Engineer: The target is a VapC family toxin of a type II toxin-antitoxin system from Verrucomicrobiae.

Target sequence: MKVLVDSHIAVWWLDDPSRLSQRAREVIADPANEVFLSAATVWELGLKIAKGKLLMPVDFTDVLREDGFSDLPITVDHANASIHLPRHHGDPFDRLLIAQAIVDDLVLITRDAAMFEYELALLKG

Starting nanobody, numbered sequentially along the chain: EVQLVESGGGLVQPGGSLRLSCAASGRIFSRYNAAWFRQAPGQEREFVAGINNPGTLILYADSVRGRFTNSRDNSKNTLYLQMNSLRAEDTAVYYCAAALVIPRDRVRLESAYNYWGQGTLVTVSS

Modelled complex:
């Protein structure tokens, strides 16, 4: 399956995968699945590092790539789709993730209840 | 994925000094945040000092601030704890710990760290 992780799921995978649901751990760990890391997540986490709220390596993208994550760039289609989303969620990073999952037909792994209000494939993280 | 080995413990008199080292092997250690913890007999493991991966944030427990200096040399994959003005209450097994990702408000928590050394004993006694 093709999956997209949100920032919390990515951080928990790096920090302590046992904090993820068993299903999320199994899906992310299975080499038969494509696990994507969004450019939106890289930007969001990079901002947290710069503000000092999160202590993690600035090259965390390379760490996730070494774990088998694939890059997911933000396209104009993703940005346009995010503009048209119903206003269940106001965070621009999360709106981009939702739009990317819809446009690219990805299963979004998340624990955020607000994301479950959208019409997309979800896996509780 | 990261292996940590402490050294430099021993017997020292009150007021003396010791320098602990923690040699890291395995993955690129410069990506990891690190800390020193200690455990005296009959006590919980407690935070001593922490340092983020580039070495730009250094934290100390109140009981050791001004006496201990925490540092790292990423070119040698090594942490150091310089312990000066040692007291009897500093007697403990000292542990090196590391984690890739730590929320800033959890740096002092044992549960924030995923990799641990075996410990080195420091005894402060006349």
């Amino acid at each position: 399956m093709k999956v997209l992780v949100d920032s919390h799921i990515a951080v928990w995978w790096l920090d302590d995968p046992s904090r993820l649901s068993q299903r999320a751990r199994e899906v992310i760990a299975d080499p038969a699945n494509e696990v994507f890391l969004s450019a939106a997540t890289v930007w969001e986490l990079g901002l947290k590092i710069a503000k000092g709220k999160l202590l993690m390596p600035v090259d965390f993208t390379d760490v996730l790539r070494e774990d088998g994550f694939s890059d997911l760039p933000i396209t104009v289609d993703h940005a346009n789709a995010s503009i048209h989303l119903p206003r269940h969620h106001g965070d621009p990073f999360d709106r981009l993730l939702i739009a990317q999952a819809i446009v690219d037909d990805l299963v979004l792994i998340t624990r955020d209840a607000a994301m479950f209000e959208y019409e997309l494939a979800l896996l509780k993280g | 994925e990261v292996q940590l080995v402490e050294s430099g413990g021993g017997l020292v008199q009150p007021g003396g000094s010791l320098r602990l080292s923690c040699a890291a092997s395995g993955r690129i250690f410069s990506r990891y945040n690190a800390a020193w913890f200690r455990q005296a007999p009959g006590q919980e493991r407690e935070f001593v000092a922490g340092i983020n991966n580039p070495g730009t944030l250094i934290l100390y427990a109140d009981s050791v601030r001004g006496r201990f200096t925490n540092s790292r040399d990423n070119s040698k994959n090594t942490l150091y704890l310089q312990m000066n003005s040692l007291r009897a209450e500093d007697t403990a097994v000292y542990y090196c710990a590391a984690a890739l990702v730590i929320p800033r408000d959890r740096v002092r928590l044992e549960s924030a760290y995923n990799y641990w050394g075996q410990g080195t004993l420091v005894t402060v006694s006349s």

All structures and changes in binding here are computed, not measured.

The first design changes the binder's asparagine 33 to valine and valine 101 to tyrosine. What happens?

Analyst: Asn33 rests against target Leu55 and hydrogen-bonds to its backbone, while Val101 touches target Val11, Asp15, Leu54 and Met56. The pair is predicted to be severely damaging. No reliable binding arrangement emerges, though tyrosine may be too large for valine's site.

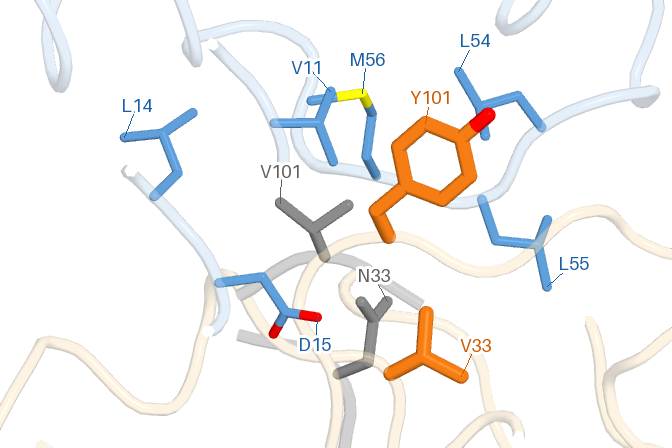
Valine 101 to tyrosine and asparagine 33 to valine near target Val11 and Leu55, with old side chains gray, new ones orange and target residues blue. Throughout, dashed lines are the polar contacts of just the one model drawn; the discussion ignores those that don't recur across predictions.

Engineer: What about asparagine 33 to proline, with tyrosine 113 to arginine?

Analyst: Asn33 holds target Leu55, while Tyr113 in CDR3 has no steady partner. These edits are predicted to stabilize the complex, and this becomes the running best. Pro33 lies against target Leu55, Met56 and Pro57, and Arg113 hydrogen-bonds to the target's Trp13 backbone and touches its Pro17. Binder Asn53 and Pro54 gain contacts, while Arg31, Leu100 and Val101 lose some. Proline's ring plausibly suits this nonpolar stretch, but either edit could be responsible.

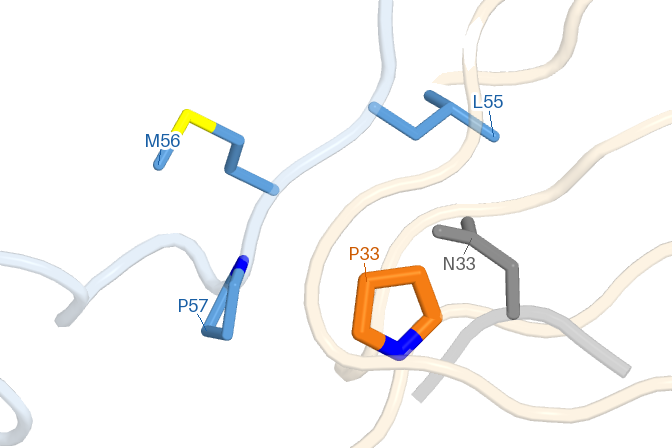
Asparagine 33 to proline beside target Leu55, Met56 and Pro57.

Engineer: From there, how do leucine 100 to tyrosine, valine 101 to arginine, arginine 104 to glutamine and arginine 108 to tyrosine fare?

Analyst: In CDR3, Leu100 touches target Pro57, and Val101 meets target Val11, Leu14, Asp15 and Met56. Arg104 shares a backbone hydrogen bond with target Lys53, and Arg108 has no steady contact. The set is predicted to destabilize the complex greatly. Its placement is uncertain, but burying a charge at 101 could be costly.

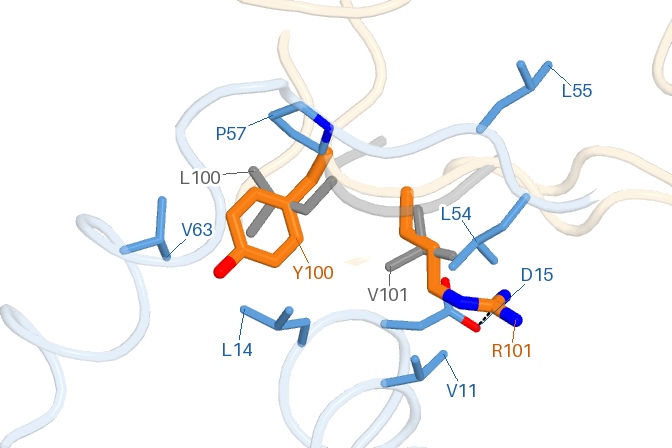
Valine 101 to arginine and leucine 100 to tyrosine near target Val11, Leu14 and Pro57.

Engineer: And proline 33 to asparagine, with asparagine 53 to serine?

Analyst: Pro33 covers target Leu55 through Pro57. Asn53 in CDR2 touches the target's Pro57 and hydrogen-bonds to its Val58 backbone. This is predicted to be very damaging. No dependable geometry results, perhaps because neighboring holds on one target loop weaken together.

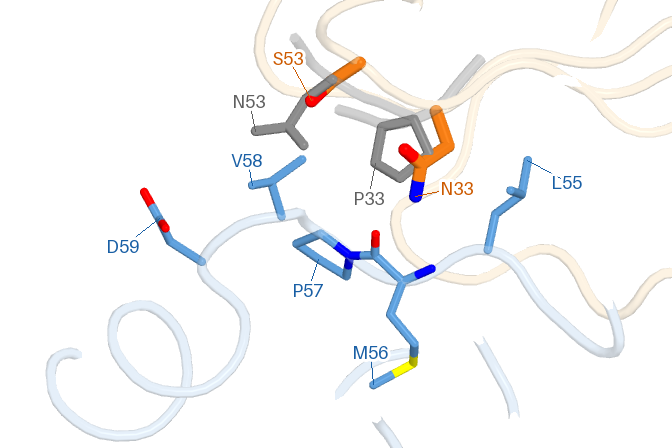
Proline 33 to asparagine and asparagine 53 to serine along target Leu55 through Asp59.

Engineer: Suppose the edits are proline 33 to valine and asparagine 52 to methionine.

Analyst: Pro33 sits on that same loop, and Asn52 only grazes target Leu55, Met56 and Val58. Strong destabilization is predicted. The new contacts are unclear, but losing the rigid ring or adding a longer side chain might spoil the fit.

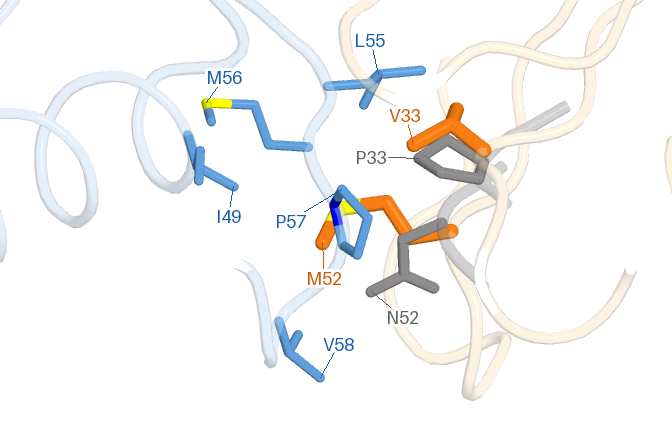
Proline 33 to valine and asparagine 52 to methionine near target Leu55 through Val58.

Engineer: What of isoleucine 51 to valine, asparagine 53 to tryptophan, leucine 100 to phenylalanine and isoleucine 102 to leucine?

Analyst: Ile51 brushes target Leu55, whose backbone bonds with that of binder Ile102. Asn53 holds target Pro57 and Val58, and Leu100 also meets that proline. The combination is predicted to be highly damaging. The binder has no clear placement, possibly because the aromatic rings crowd the target loop.

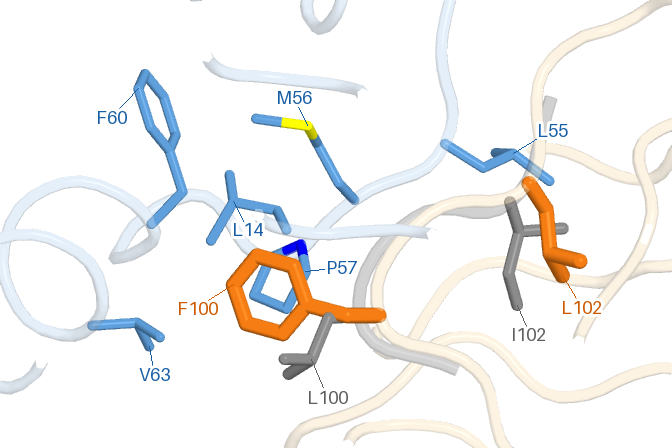
Leucine 100 to phenylalanine and isoleucine 102 to leucine near target Leu55 and Pro57.

Engineer: Next come arginine 31 to tryptophan, isoleucine 51 to alanine, proline 54 to leucine and leucine 59 to glutamine.

Analyst: Arg31 in CDR1 forms salt bridges with the target's Asp59 and Glu66 and touches its Val63. Ile51 brushes target Leu55, Pro54 meets target Val58, and Leu59 meets target Gly52 and Leu55. These edits are predicted to destabilize the complex severely. Without a trustworthy structure, lost charge pairing and nonpolar contact are only possible causes.

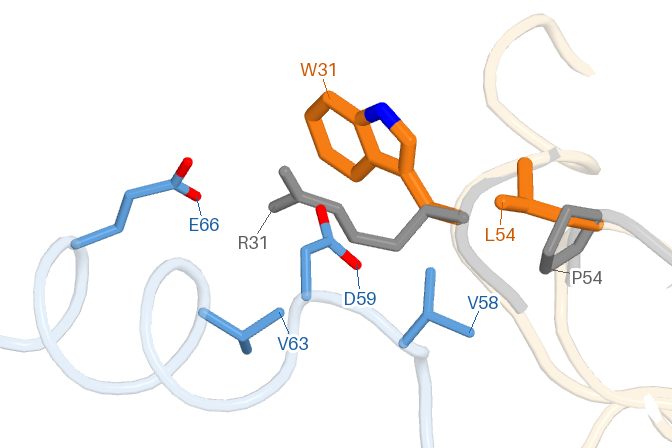
Arginine 31 to tryptophan and proline 54 to leucine, overlaid on the earlier design's pose near target Val58, Asp59 and Glu66.

Engineer: How about asparagine 52 to aspartate and proline 103 to threonine?

Analyst: Asn52 skims target Leu55, Met56 and Val58, and Pro103 skims target Lys53 and Leu54. The pair is predicted to be tolerated, with about the same binding, so the running best stays. Both new residues remain peripheral, which may explain this, although Arg104 loses its backbone bond to target Lys53.

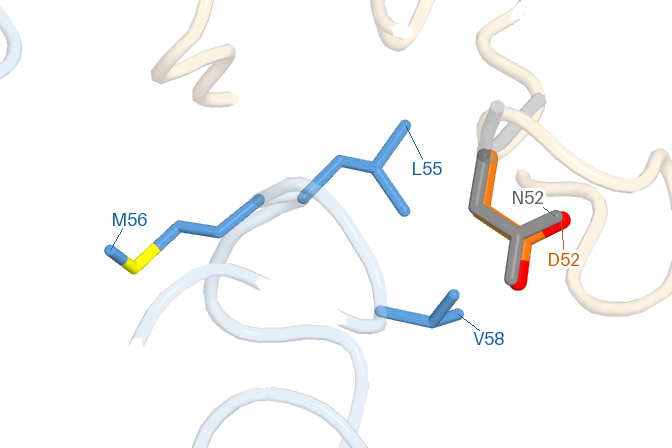
Asparagine 52 to aspartate beside target Leu55, Met56 and Val58.

Engineer: And arginine 31 to histidine, leucine 100 to tryptophan, arginine 104 to tyrosine and arginine 108 to alanine?

Analyst: Arg31 pairs with target Asp59 and Glu66, Leu100 touches target Pro57, Arg104 bonds to target Lys53, and Arg108 lacks a steady partner. Heavy damage to binding is predicted. No convincing arrangement appears, but removing three arginines could weaken attraction to the site's acidic residues, and tryptophan may not fit.

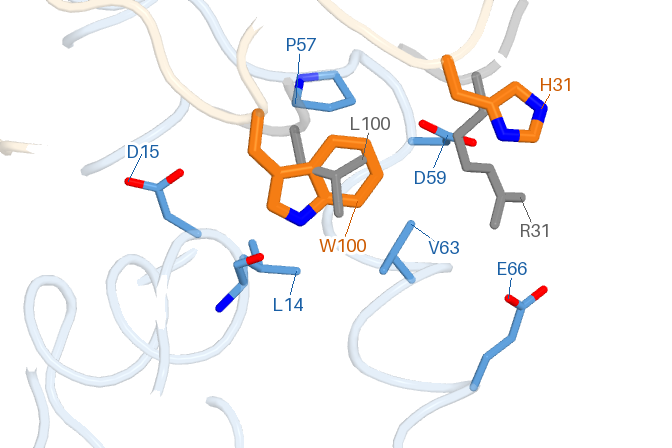
Leucine 100 to tryptophan and arginine 31 to histidine near target Pro57, Asp59 and Glu66.

Engineer: What follows from isoleucine 102 to valine and arginine 113 to tyrosine?

Analyst: Ile102 pairs backbones with target Leu55, and Arg113 engages target Trp13 and Pro17. The edits are predicted to destabilize the complex sharply. The new contacts are unresolved. Valine can in principle keep a backbone bond, so the loss of arginine is a reasonable suspect.

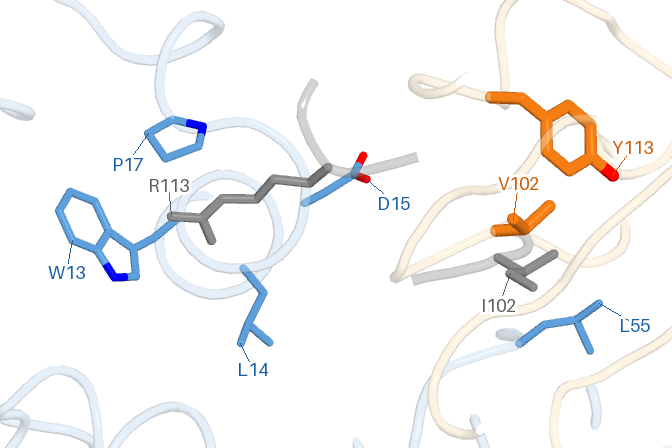
Isoleucine 102 to valine and arginine 113 to tyrosine near target Trp13, Pro17 and Leu55.

Engineer: What about proline 54 to valine and leucine 57 to arginine?

Analyst: In CDR2, Pro54 touches target Val58, and Leu57 touches target Ile49 and Leu55. This design is predicted to be advantageous and becomes the running best. Both new residues keep those partners, while Arg31 loses its salt bridge to target Asp59. Arginine's long carbon chain can stand in for leucine, but the contacts don't explain the gain.

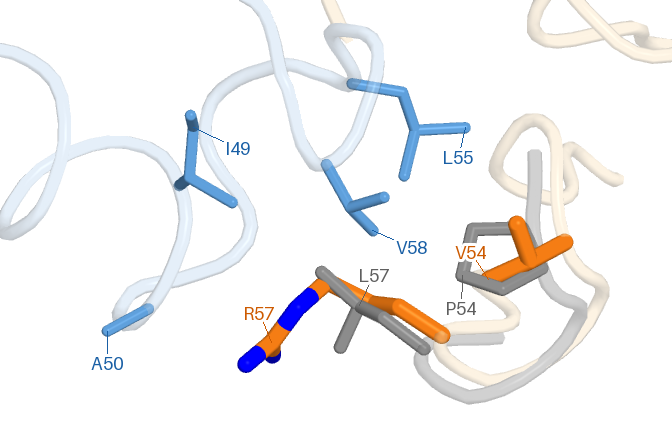
Leucine 57 to arginine and proline 54 to valine near target Ile49, Leu55 and Val58.

Engineer: On that background, what do arginine 113 to valine and asparagine 114 to glycine do?

Analyst: Arg113 now rests against target Pro17, and Asn114 grazes target Asp15. The pair is predicted to be very damaging. The binder's position is uncertain, but valine lacks arginine's reach, and glycine may loosen CDR3.

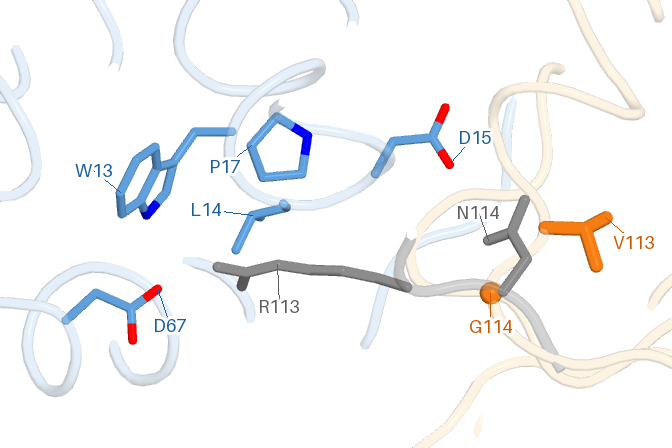
Arginine 113 to valine and asparagine 114 to glycine, overlaid on the earlier design's pose near target Asp15 and Pro17.

Engineer: Consider proline 33 to methionine, asparagine 53 to tyrosine, leucine 59 to phenylalanine and serine 111 to asparagine.

Analyst: Pro33, Asn53 and Leu59 line the target loop between Gly52 and Val58. Ser111 bonds to the target's Asp15 backbone and touches its Asp16. This set is predicted to destabilize the complex greatly. It yields no reliable structure, but every replacement is larger, which suggests crowding.

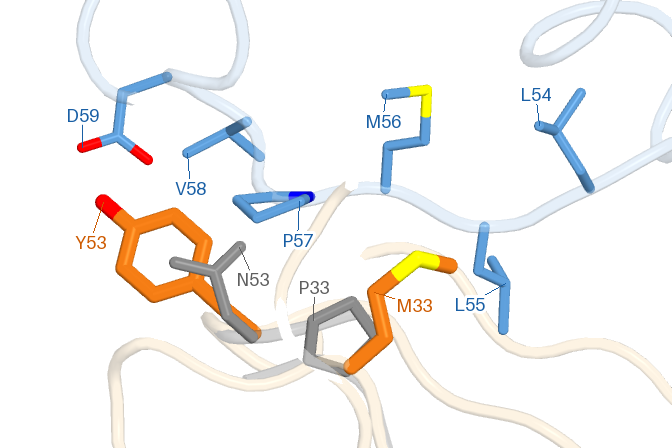
Asparagine 53 to tyrosine and proline 33 to methionine, overlaid on the earlier design's pose along target Leu54 through Asp59.

Engineer: And arginine 31 to glutamate, with leucine 100 to isoleucine?

Analyst: Here both lightly touch target Pro57, and Leu100 also skims target Leu14, Leu55, Met56 and Val63. The result is predicted to be severely damaging. Glu31 stays marginal, Ile100 settles against target Leu14 and Pro57, and binder Arg106 approaches target Arg19. Repulsion between those arginines, or between Glu31 and the target's acidic residues, may outweigh the added contact.

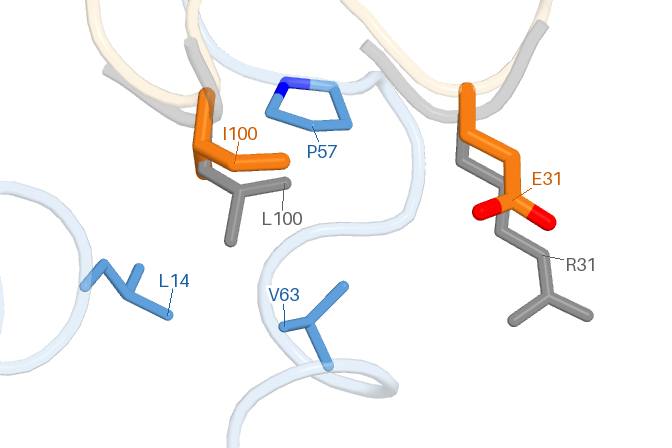
Leucine 100 to isoleucine and arginine 31 to glutamate near target Leu14, Pro57 and Val63.

Engineer: How do alanine 112 to aspartate and arginine 113 to tyrosine fare?

Analyst: Ala112 has no lasting contact, and Arg113 meets target Pro17. A large destabilization is predicted. No clear geometry emerges, though a more negative CDR3 might be unwelcome near target Asp15 and Asp16.

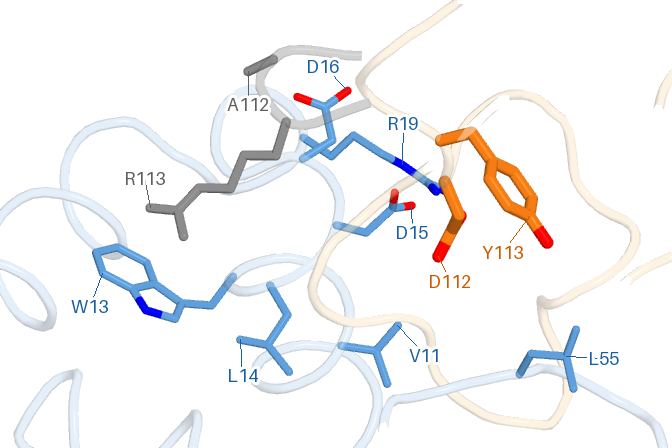
Arginine 113 to tyrosine and alanine 112 to aspartate, overlaid on the earlier design's pose near target Trp13, Asp15 and Asp16.

Engineer: What about asparagine 52 to threonine and arginine 113 to glycine?

Analyst: Asn52 brushes target Leu55, Met56 and Val58, while Arg113 leans on target Pro17. These edits are predicted to be highly damaging. Thr52 keeps the light contacts, but Gly113 has no steady partner, and Arg57 loses target Ile49 and Leu55. Ile102 gains contact with target Leu55 and Arg108 a salt bridge with target Asp15, apparently too little to compensate.

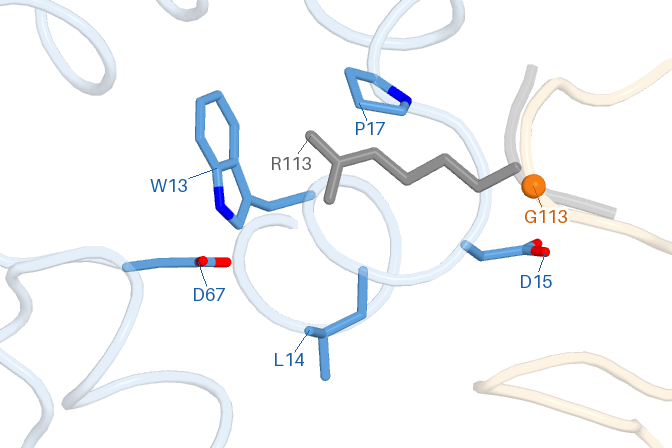
Arginine 113 to glycine near target Trp13, Asp15 and Pro17.

Engineer: Take proline 33 to leucine, arginine 57 to leucine, isoleucine 102 to threonine and arginine 104 to histidine.

Analyst: Pro33 covers target Leu55 through Pro57, and Arg57 touches target Ile49 and Leu55. Ile102 and Arg104 pair backbones with target Leu55 and Lys53, respectively. The design is predicted to destabilize the complex strongly. Its contacts can't be assigned, but it may disturb several holds on one loop.

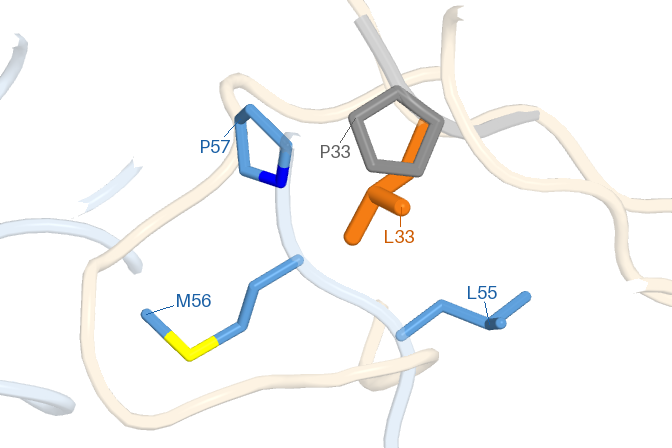
Proline 33 to leucine, overlaid on the earlier design's pose beside target Leu55, Met56 and Pro57.

Engineer: And asparagine 52 to aspartate, proline 103 to threonine, arginine 104 to proline and leucine 109 to serine?

Analyst: Asn52 and Pro103 skim the target loop, Arg104 bonds to the target's Lys53 backbone, and Leu109 has no steady partner. The combination is predicted to be advantageous and becomes the running best. Pro104 only grazes target Gly52, Lys53 and Leu54, the other edited positions remain peripheral, and Arg106 loses a salt bridge to target Asp15. These contacts don't explain the gain. The first two edits were neutral together earlier, so proline stiffening CDR3 or the serine at 109 may contribute.

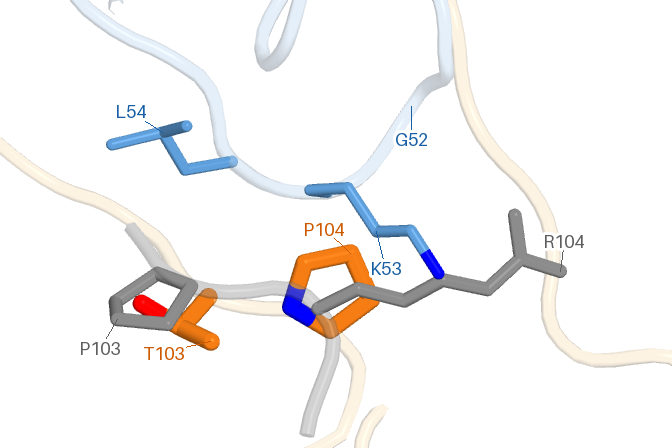
Arginine 104 to proline and proline 103 to threonine beside target Gly52, Lys53 and Leu54.

Engineer: Which design is best overall?

Analyst: That one, which is predicted to bind far better than the start. It carries Pro33, Asp52, Val54, Arg57, Thr103, Pro104, Ser109 and Arg113, and its interface is modelled with confidence.

Final sequence: EVQLVESGGGLVQPGGSLRLSCAASGRIFSRYPAAWFRQAPGQEREFVAGIDNVGTRILYADSVRGRFTNSRDNSKNTLYLQMNSLRAEDTAVYYCAAALVITPDRVRSESARNYWGQGTLVTVSS

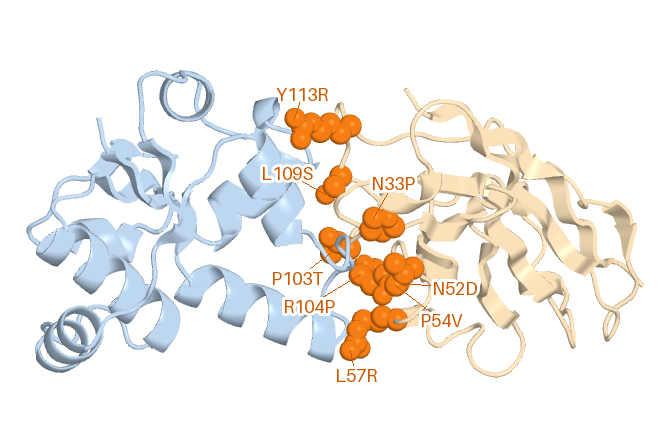
The final complex, with the target pale blue, the binder pale orange and side chains that differ from the start as orange spheres.

Engineer: What does this target want from a binder?

Analyst: The predictions favor a close fit along the target's Leu55 to Val58 loop. That means compact nonpolar side chains from binder Pro33, Val54 and Leu59, with hydrogen bonds to the target backbone from Asn53 and the main chain of Ile102. Binder Arg57 combines nonpolar contact with bonds to the backbone of target Ile49 and Ala50.

They also favor a small hydrophobic Val101 against target Val11, Leu14 and Met56, a small polar Ser111 at the target's Asp15 backbone, and a positive Arg31 facing target Glu66. Arg113 seems worth keeping despite having no steady final contact, since every design replacing it is predicted to bind far worse.

The predictions disfavor aromatic bulk at binder positions 53, 100 and 101, replacing Pro33, and losing the positive charge at 31, while 52 and 103 appear more permissive. Because the edits all come in groups, each single-position preference remains an inference.